Side-chain changes in a nanobody against a Lachnospiraceae STAS/SEC14 domain-containing protein

A binder at this site must cover loop, helix and strand, where exposed backbone and nonpolar side chains lie among charged groups. Burying the nonpolar surface can pay, provided that polar atoms stripped of water find new partners. The target is a STAS/SEC14 domain-containing protein from Lachnospiraceae, possibly a single domain of it, and the binder is a nanobody (VHH). All structures and binding outcomes here are computed, not measured.

Target sequence: MIDLYGIVSIPFLKKSAFTGSFRKMRYRLEKVVVEGEERLKATFWWRDVCWEKVLNDEKHSADFSFDKEGLEKAVAWLNQDYEKENKPEE

Starting nanobody: QVQLVESGGGLVQPGGSLRLSCAASGFTFSDYNMNWYRQVPGQGLEWVTSIGYSGRTAYADSVKGRFTVSRDNPKSTVSLQMNSLKPEDTGVYYCMAWSDYDYDEGHWGQGTQVTVSS

Numbering is sequential along each chain, and residues belong to the binder unless marked as the target's. Each mutant is made from, and compared with, the current lead, initially the starting nanobody.

Mutant 1. Y103→G removes a CDR3 ring that lies against target K68. The predicted interface is plausibly as stable as before, and the change is not kept. Glycine makes no lasting contact, so the ring's packing appears dispensable.

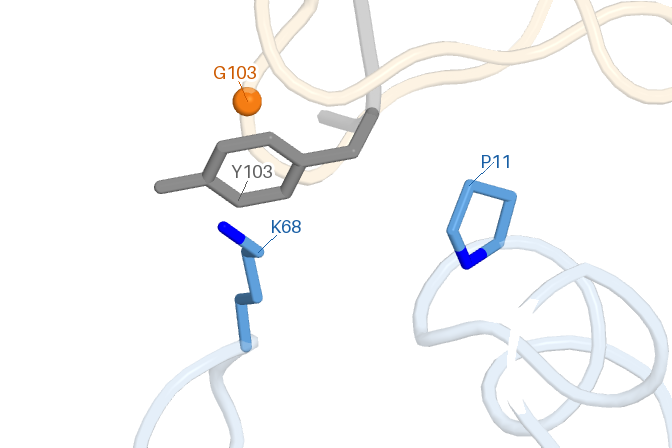
Y103→G near target P11 and K68, with the old side chain gray, the new one orange and target residues blue. Throughout, dashed lines are the polar contacts of just the one model drawn; the text goes by what most predictions agree on, which may be fewer bonds.

Mutant 2. Y53→L replaces a CDR2 aromatic that rests on target Y5. Should it be adopted, the target is expected to be held about equally tightly, so Y53 stays. Leucine has no steady contact, suggesting that this aromatic pairing adds little.

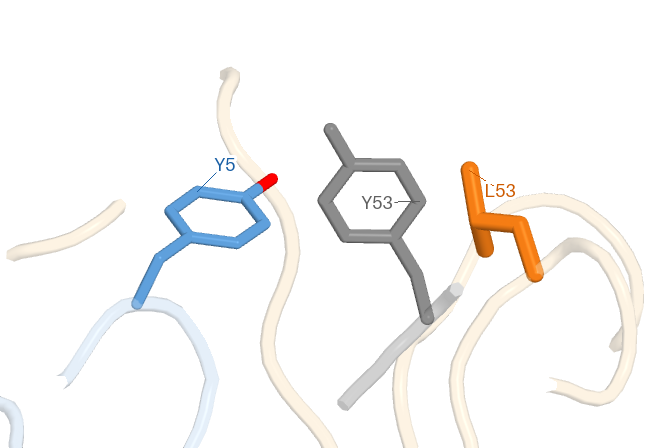
Y53→L near target Y5.

Mutant 3. S50→N alters a CDR2 serine that touches target I7 and hydrogen-bonds to its backbone. With N50 in place, the binder roughly matches the current lead in prediction, and S50 is retained. Asparagine instead contacts target G6 and bonds to its backbone, while D100 loses its bond to target Y5. One backbone partner seemingly substitutes for another.

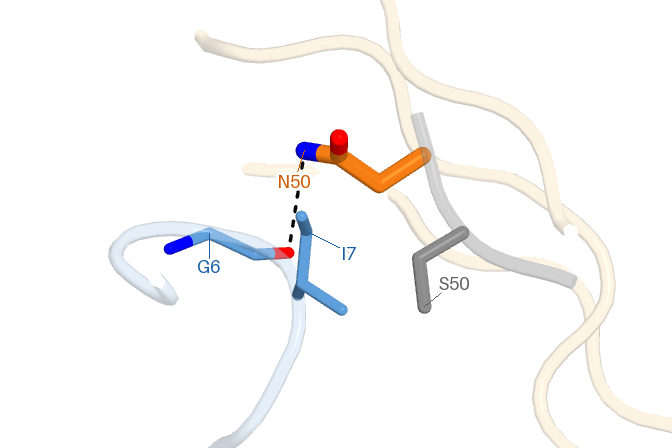
S50→N near target G6 and I7.

Mutant 4. D100→E lengthens a CDR3 acid that hydrogen-bonds to target Y5 and forms a salt bridge with target K68. The modelled interface is about as stable as before, and D100 stays. Glutamate keeps both interactions, apparently accommodating its extra methylene.

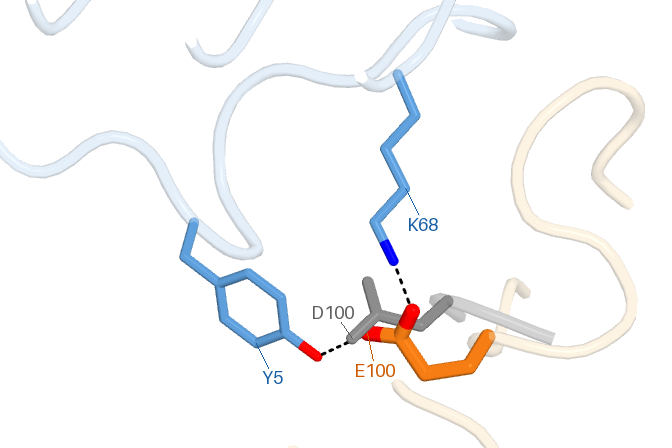
D100→E near target Y5 and K68.

Mutant 5. S50→G deletes the side chain that meets target I7 and its backbone. The predicted hold on the target is weaker, and the change is dropped. No reliable pose emerges, so the cause is uncertain, but glycine lacks the polar group that both serine and asparagine offer the backbone.

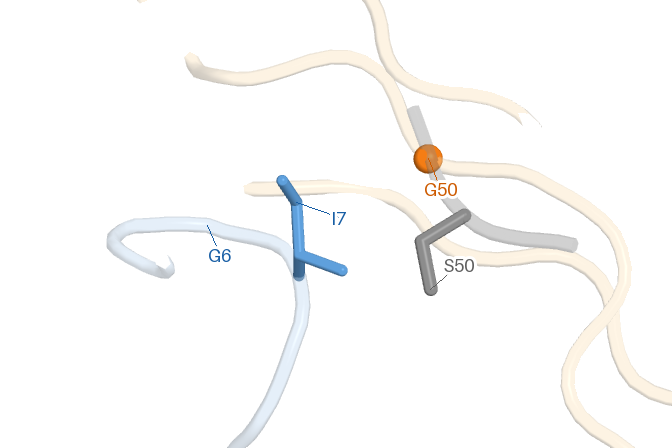
S50→G near target G6 and I7.

Mutant 6. S50→R puts a long cation in place of the same serine beside target I7. This binder is predicted to underperform the current lead and is set aside. Its placement is again uncertain. Arginine may be too large for a position that suits compact polar groups.

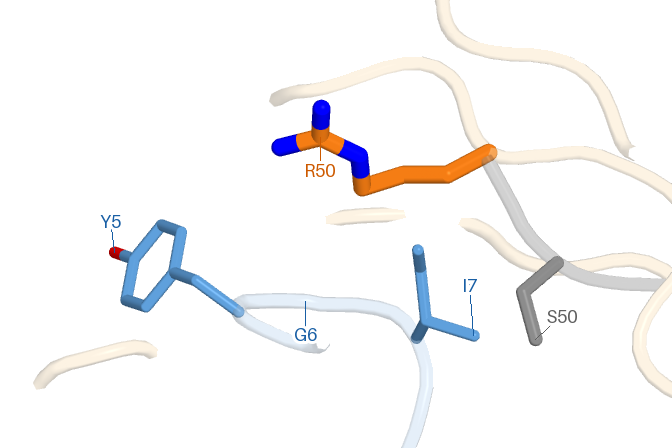
S50→R near target Y5, G6 and I7.

Mutant 7. G52→I adds a branched side chain in CDR2, where glycine only grazes target G6. The computed interface is far more stable, and this mutant becomes the current lead. I52 packs against target Y5 and G6, while E105 gains a salt bridge to target K14 and W108 reaches target P11. Isoleucine probably fills a gap between the two facing glycines, burying nonpolar surface.

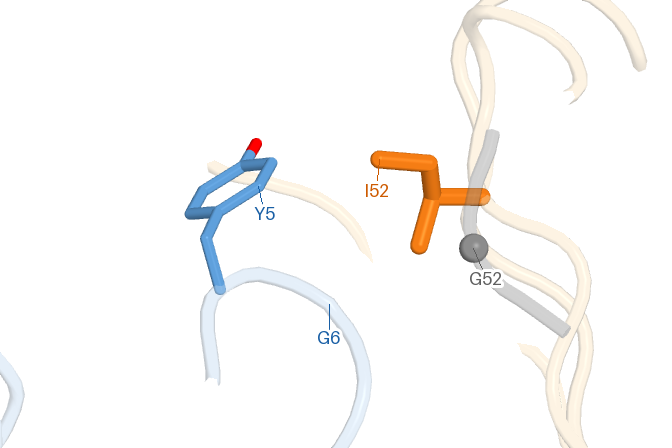
G52→I near target Y5 and G6.

Mutant 8. N33→D turns a CDR1 amide lying against target G6 into an acid. The target is expected to be held far more weakly, so N33 stays. Aspartate scarcely reaches target G6. W98 gains contact with target P11 as M96 loses it, and hydrogen bonds vanish from N35 to the target G6 backbone and from D100 to target Y5. Since the shape hardly changes, an unpartnered negative charge is the likely problem.

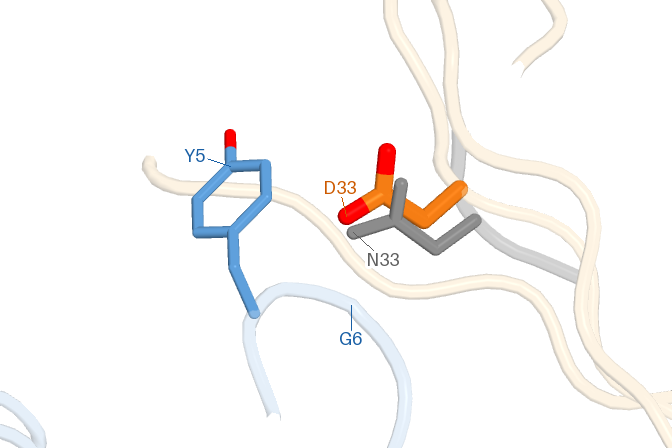
N33→D near target Y5 and G6.

Mutant 9. D100→Y replaces the acid linking target Y5 and K68 with an aromatic ring. The binder's predicted performance matches the current lead, which is retained. Tyrosine rests on target K68 without either polar interaction. D61 gains a hydrogen bond to target S21, but N35 loses its bond to target G6 and I52 its contact with target Y5. The salt bridge thus seems replaceable.

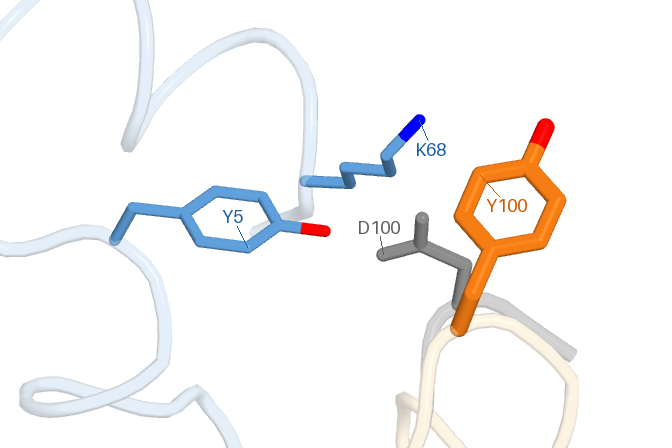
D100→Y near target Y5 and K68.

Mutant 10. R56→W replaces a CDR2 arginine salt-bridged to target D3. The modelled interface is plausibly as stable as before, and R56 stays. Tryptophan lies on target I7, which S50 leaves to bond with the target G6 backbone. N33 moves from target G6 to Y5, and L45 loses target F12. The rearrangement appears to bring no net benefit.

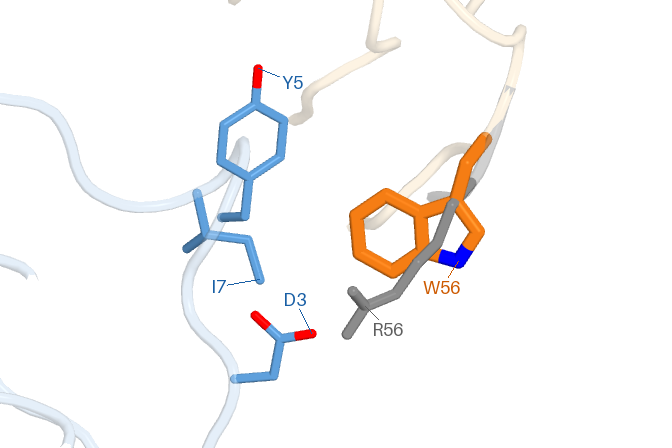
R56→W near target D3, Y5 and I7.

Mutant 11. I52→W enlarges the side chain packed against target Y5 and G6. The predicted grip is weaker, and I52 is kept. Tryptophan retains both contacts and adds a hydrogen bond to target Y5. Although Y37, L45 and S50 find new interactions, N33 loses target G6, W47 loses target F18, and S50 loses its packing against target I7. The bulky ring probably disturbs its neighbours' fit.

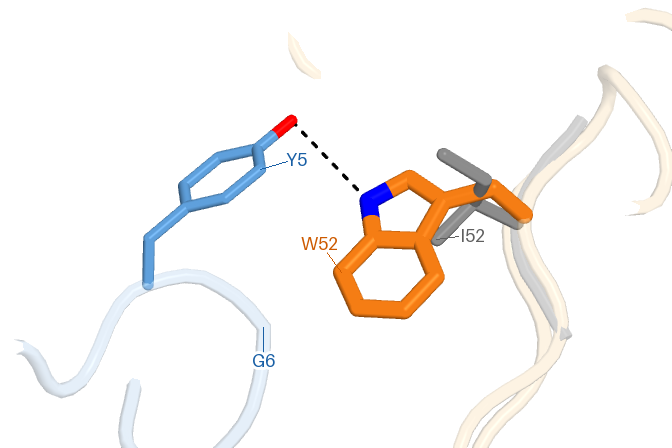
I52→W near target Y5 and G6, with the old binder laid onto the new pose.

Mutant 12. I52→Y tries another aromatic in place of the isoleucine on target Y5 and G6. This binder underperforms the current lead in prediction and is discarded. The pose shifts, leaving tyrosine without a stable contact. Y37 and L45 bond to the backbone of target I7 and A17, respectively, but L45 leaves target K15 and S16, and N33 leaves target G6. Both aromatics seem to fit this space less well than isoleucine.

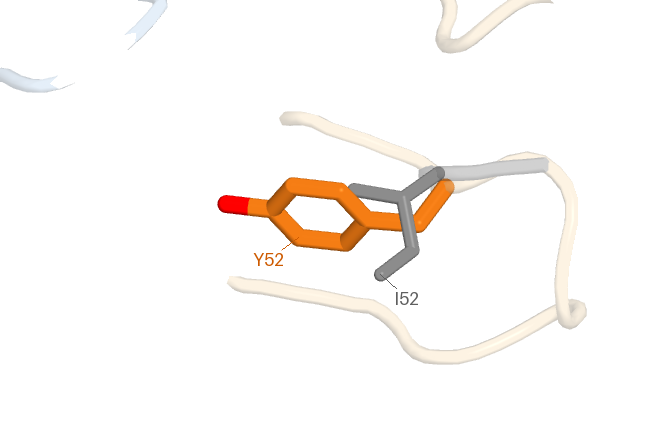
I52→Y with the old binder laid onto the new pose and no target residue close enough to be drawn.

Mutant 13. N33→H puts an imidazole in place of the amide on target G6. The predicted interface is more stable, and this mutant becomes the current lead. Histidine covers both target Y5 and G6, although N35 loses its bond to the target G6 backbone. A flat, mostly neutral ring plausibly extends the packing without aspartate's charge penalty.

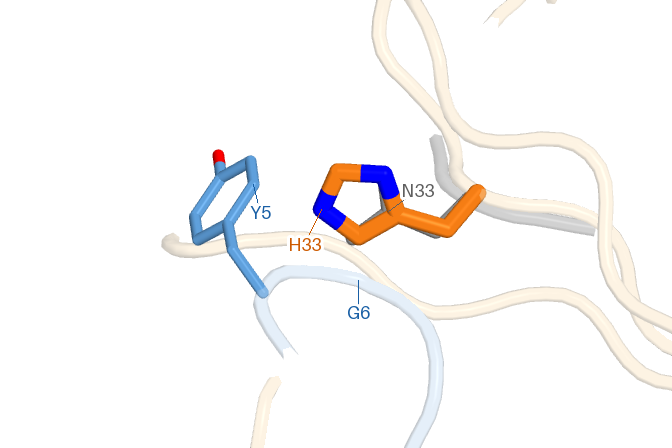
N33→H near target Y5 and G6.

Mutant 14. D104→E lengthens a CDR3 residue joined to target K14 by a backbone hydrogen bond. The target is expected to be held about equally tightly, and D104 stays. The bond persists, and the longer acid finds no additional partner.

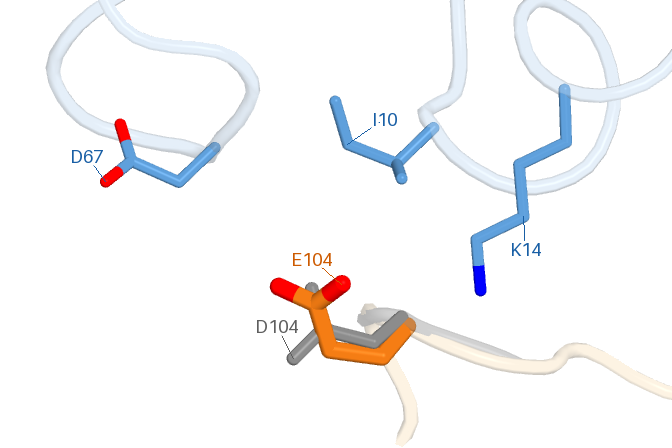
D104→E near target I10, K14 and D67.

Mutant 15. R56→Y exchanges the arginine paired with target D3 for a phenol. The binder is predicted to match the current lead, so R56 remains. Tyrosine only brushes target I7. With so little replacing it, the salt bridge probably contributes little, consistent with the tryptophan result.

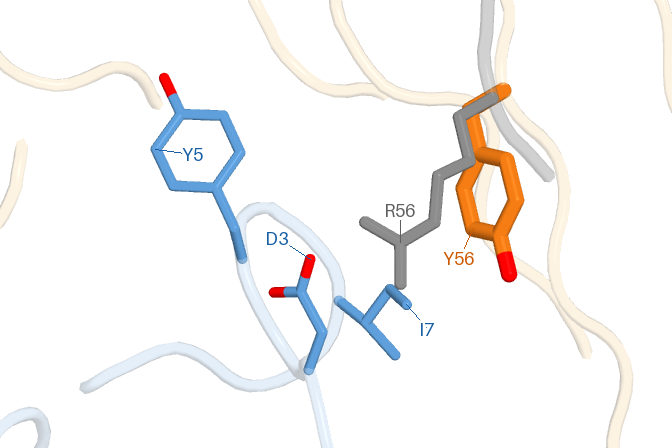
R56→Y near target D3, Y5 and I7.

Mutant 16. D104→V makes the residue backbone-bonded to target K14 small and nonpolar. The computed interface is about as stable as before, and the change is not kept. The bond survives, and the acid appears unnecessary.

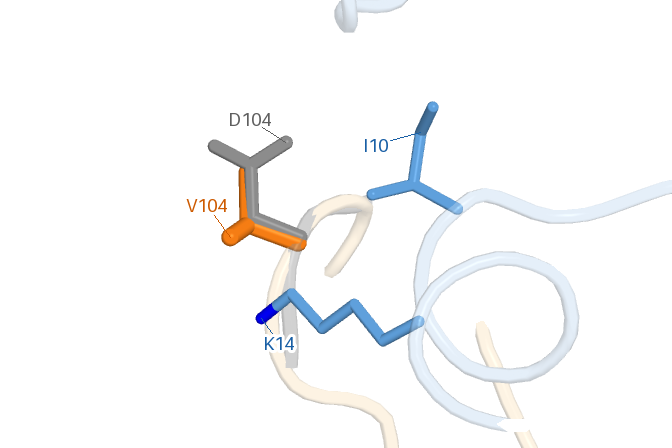
D104→V near target I10 and K14.

Mutant 17. D104→L places a longer nonpolar side chain at the same link to target K14. The predicted hold is tighter, and this mutant becomes the current lead. The bond remains, D100 gains a backbone hydrogen bond with target K68, and Y103 loses contact with target I10. Leucine makes no new contact itself, so the contacts do not clearly explain its advantage over valine and the acids.

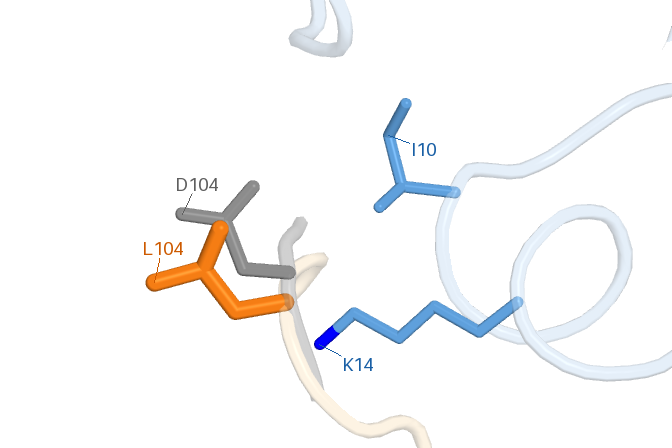
D104→L near target I10 and K14.

The best design carries G52→I, N33→H and D104→L. It is predicted to bind far better than the starting nanobody, with a confidently modelled interface.

Final nanobody: QVQLVESGGGLVQPGGSLRLSCAASGFTFSDYHMNWYRQVPGQGLEWVTSIIYSGRTAYADSVKGRFTVSRDNPKSTVSLQMNSLKPEDTGVYYCMAWSDYDYLEGHWGQGTQVTVSS

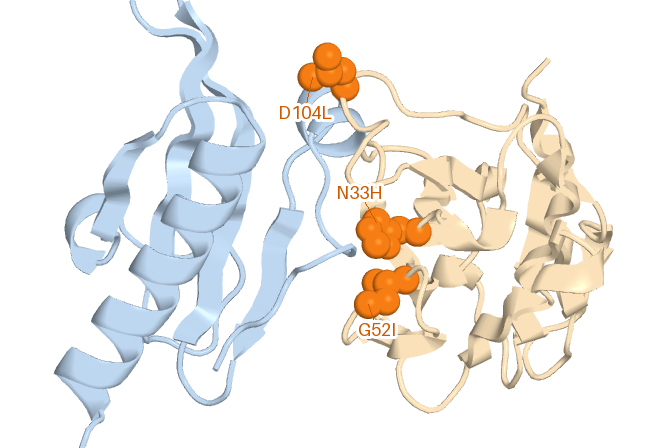
The final complex, with the target pale blue, the binder pale orange and side chains that differ from the start as orange spheres.

The predictions favor close, uncharged packing on the target loop from Y5 to I7. Position 52 does best with branched, aliphatic isoleucine, position 33 with histidine, and position 50 with a compact polar residue, serine or asparagine. In CDR3, leucine is favored at 104 for reasons that remain unclear, while the choices tried at 53, 56, 100 and 103 matter little. Framework residues Y37, L45, W47 and W108 provide a nonpolar face for target I7, P11, F12, K15 and F18, and W98 covers target G6 and S9, though none of these is varied. The predictions disfavor aspartate at 33, glycine or large aromatics at 52, and glycine or arginine at 50.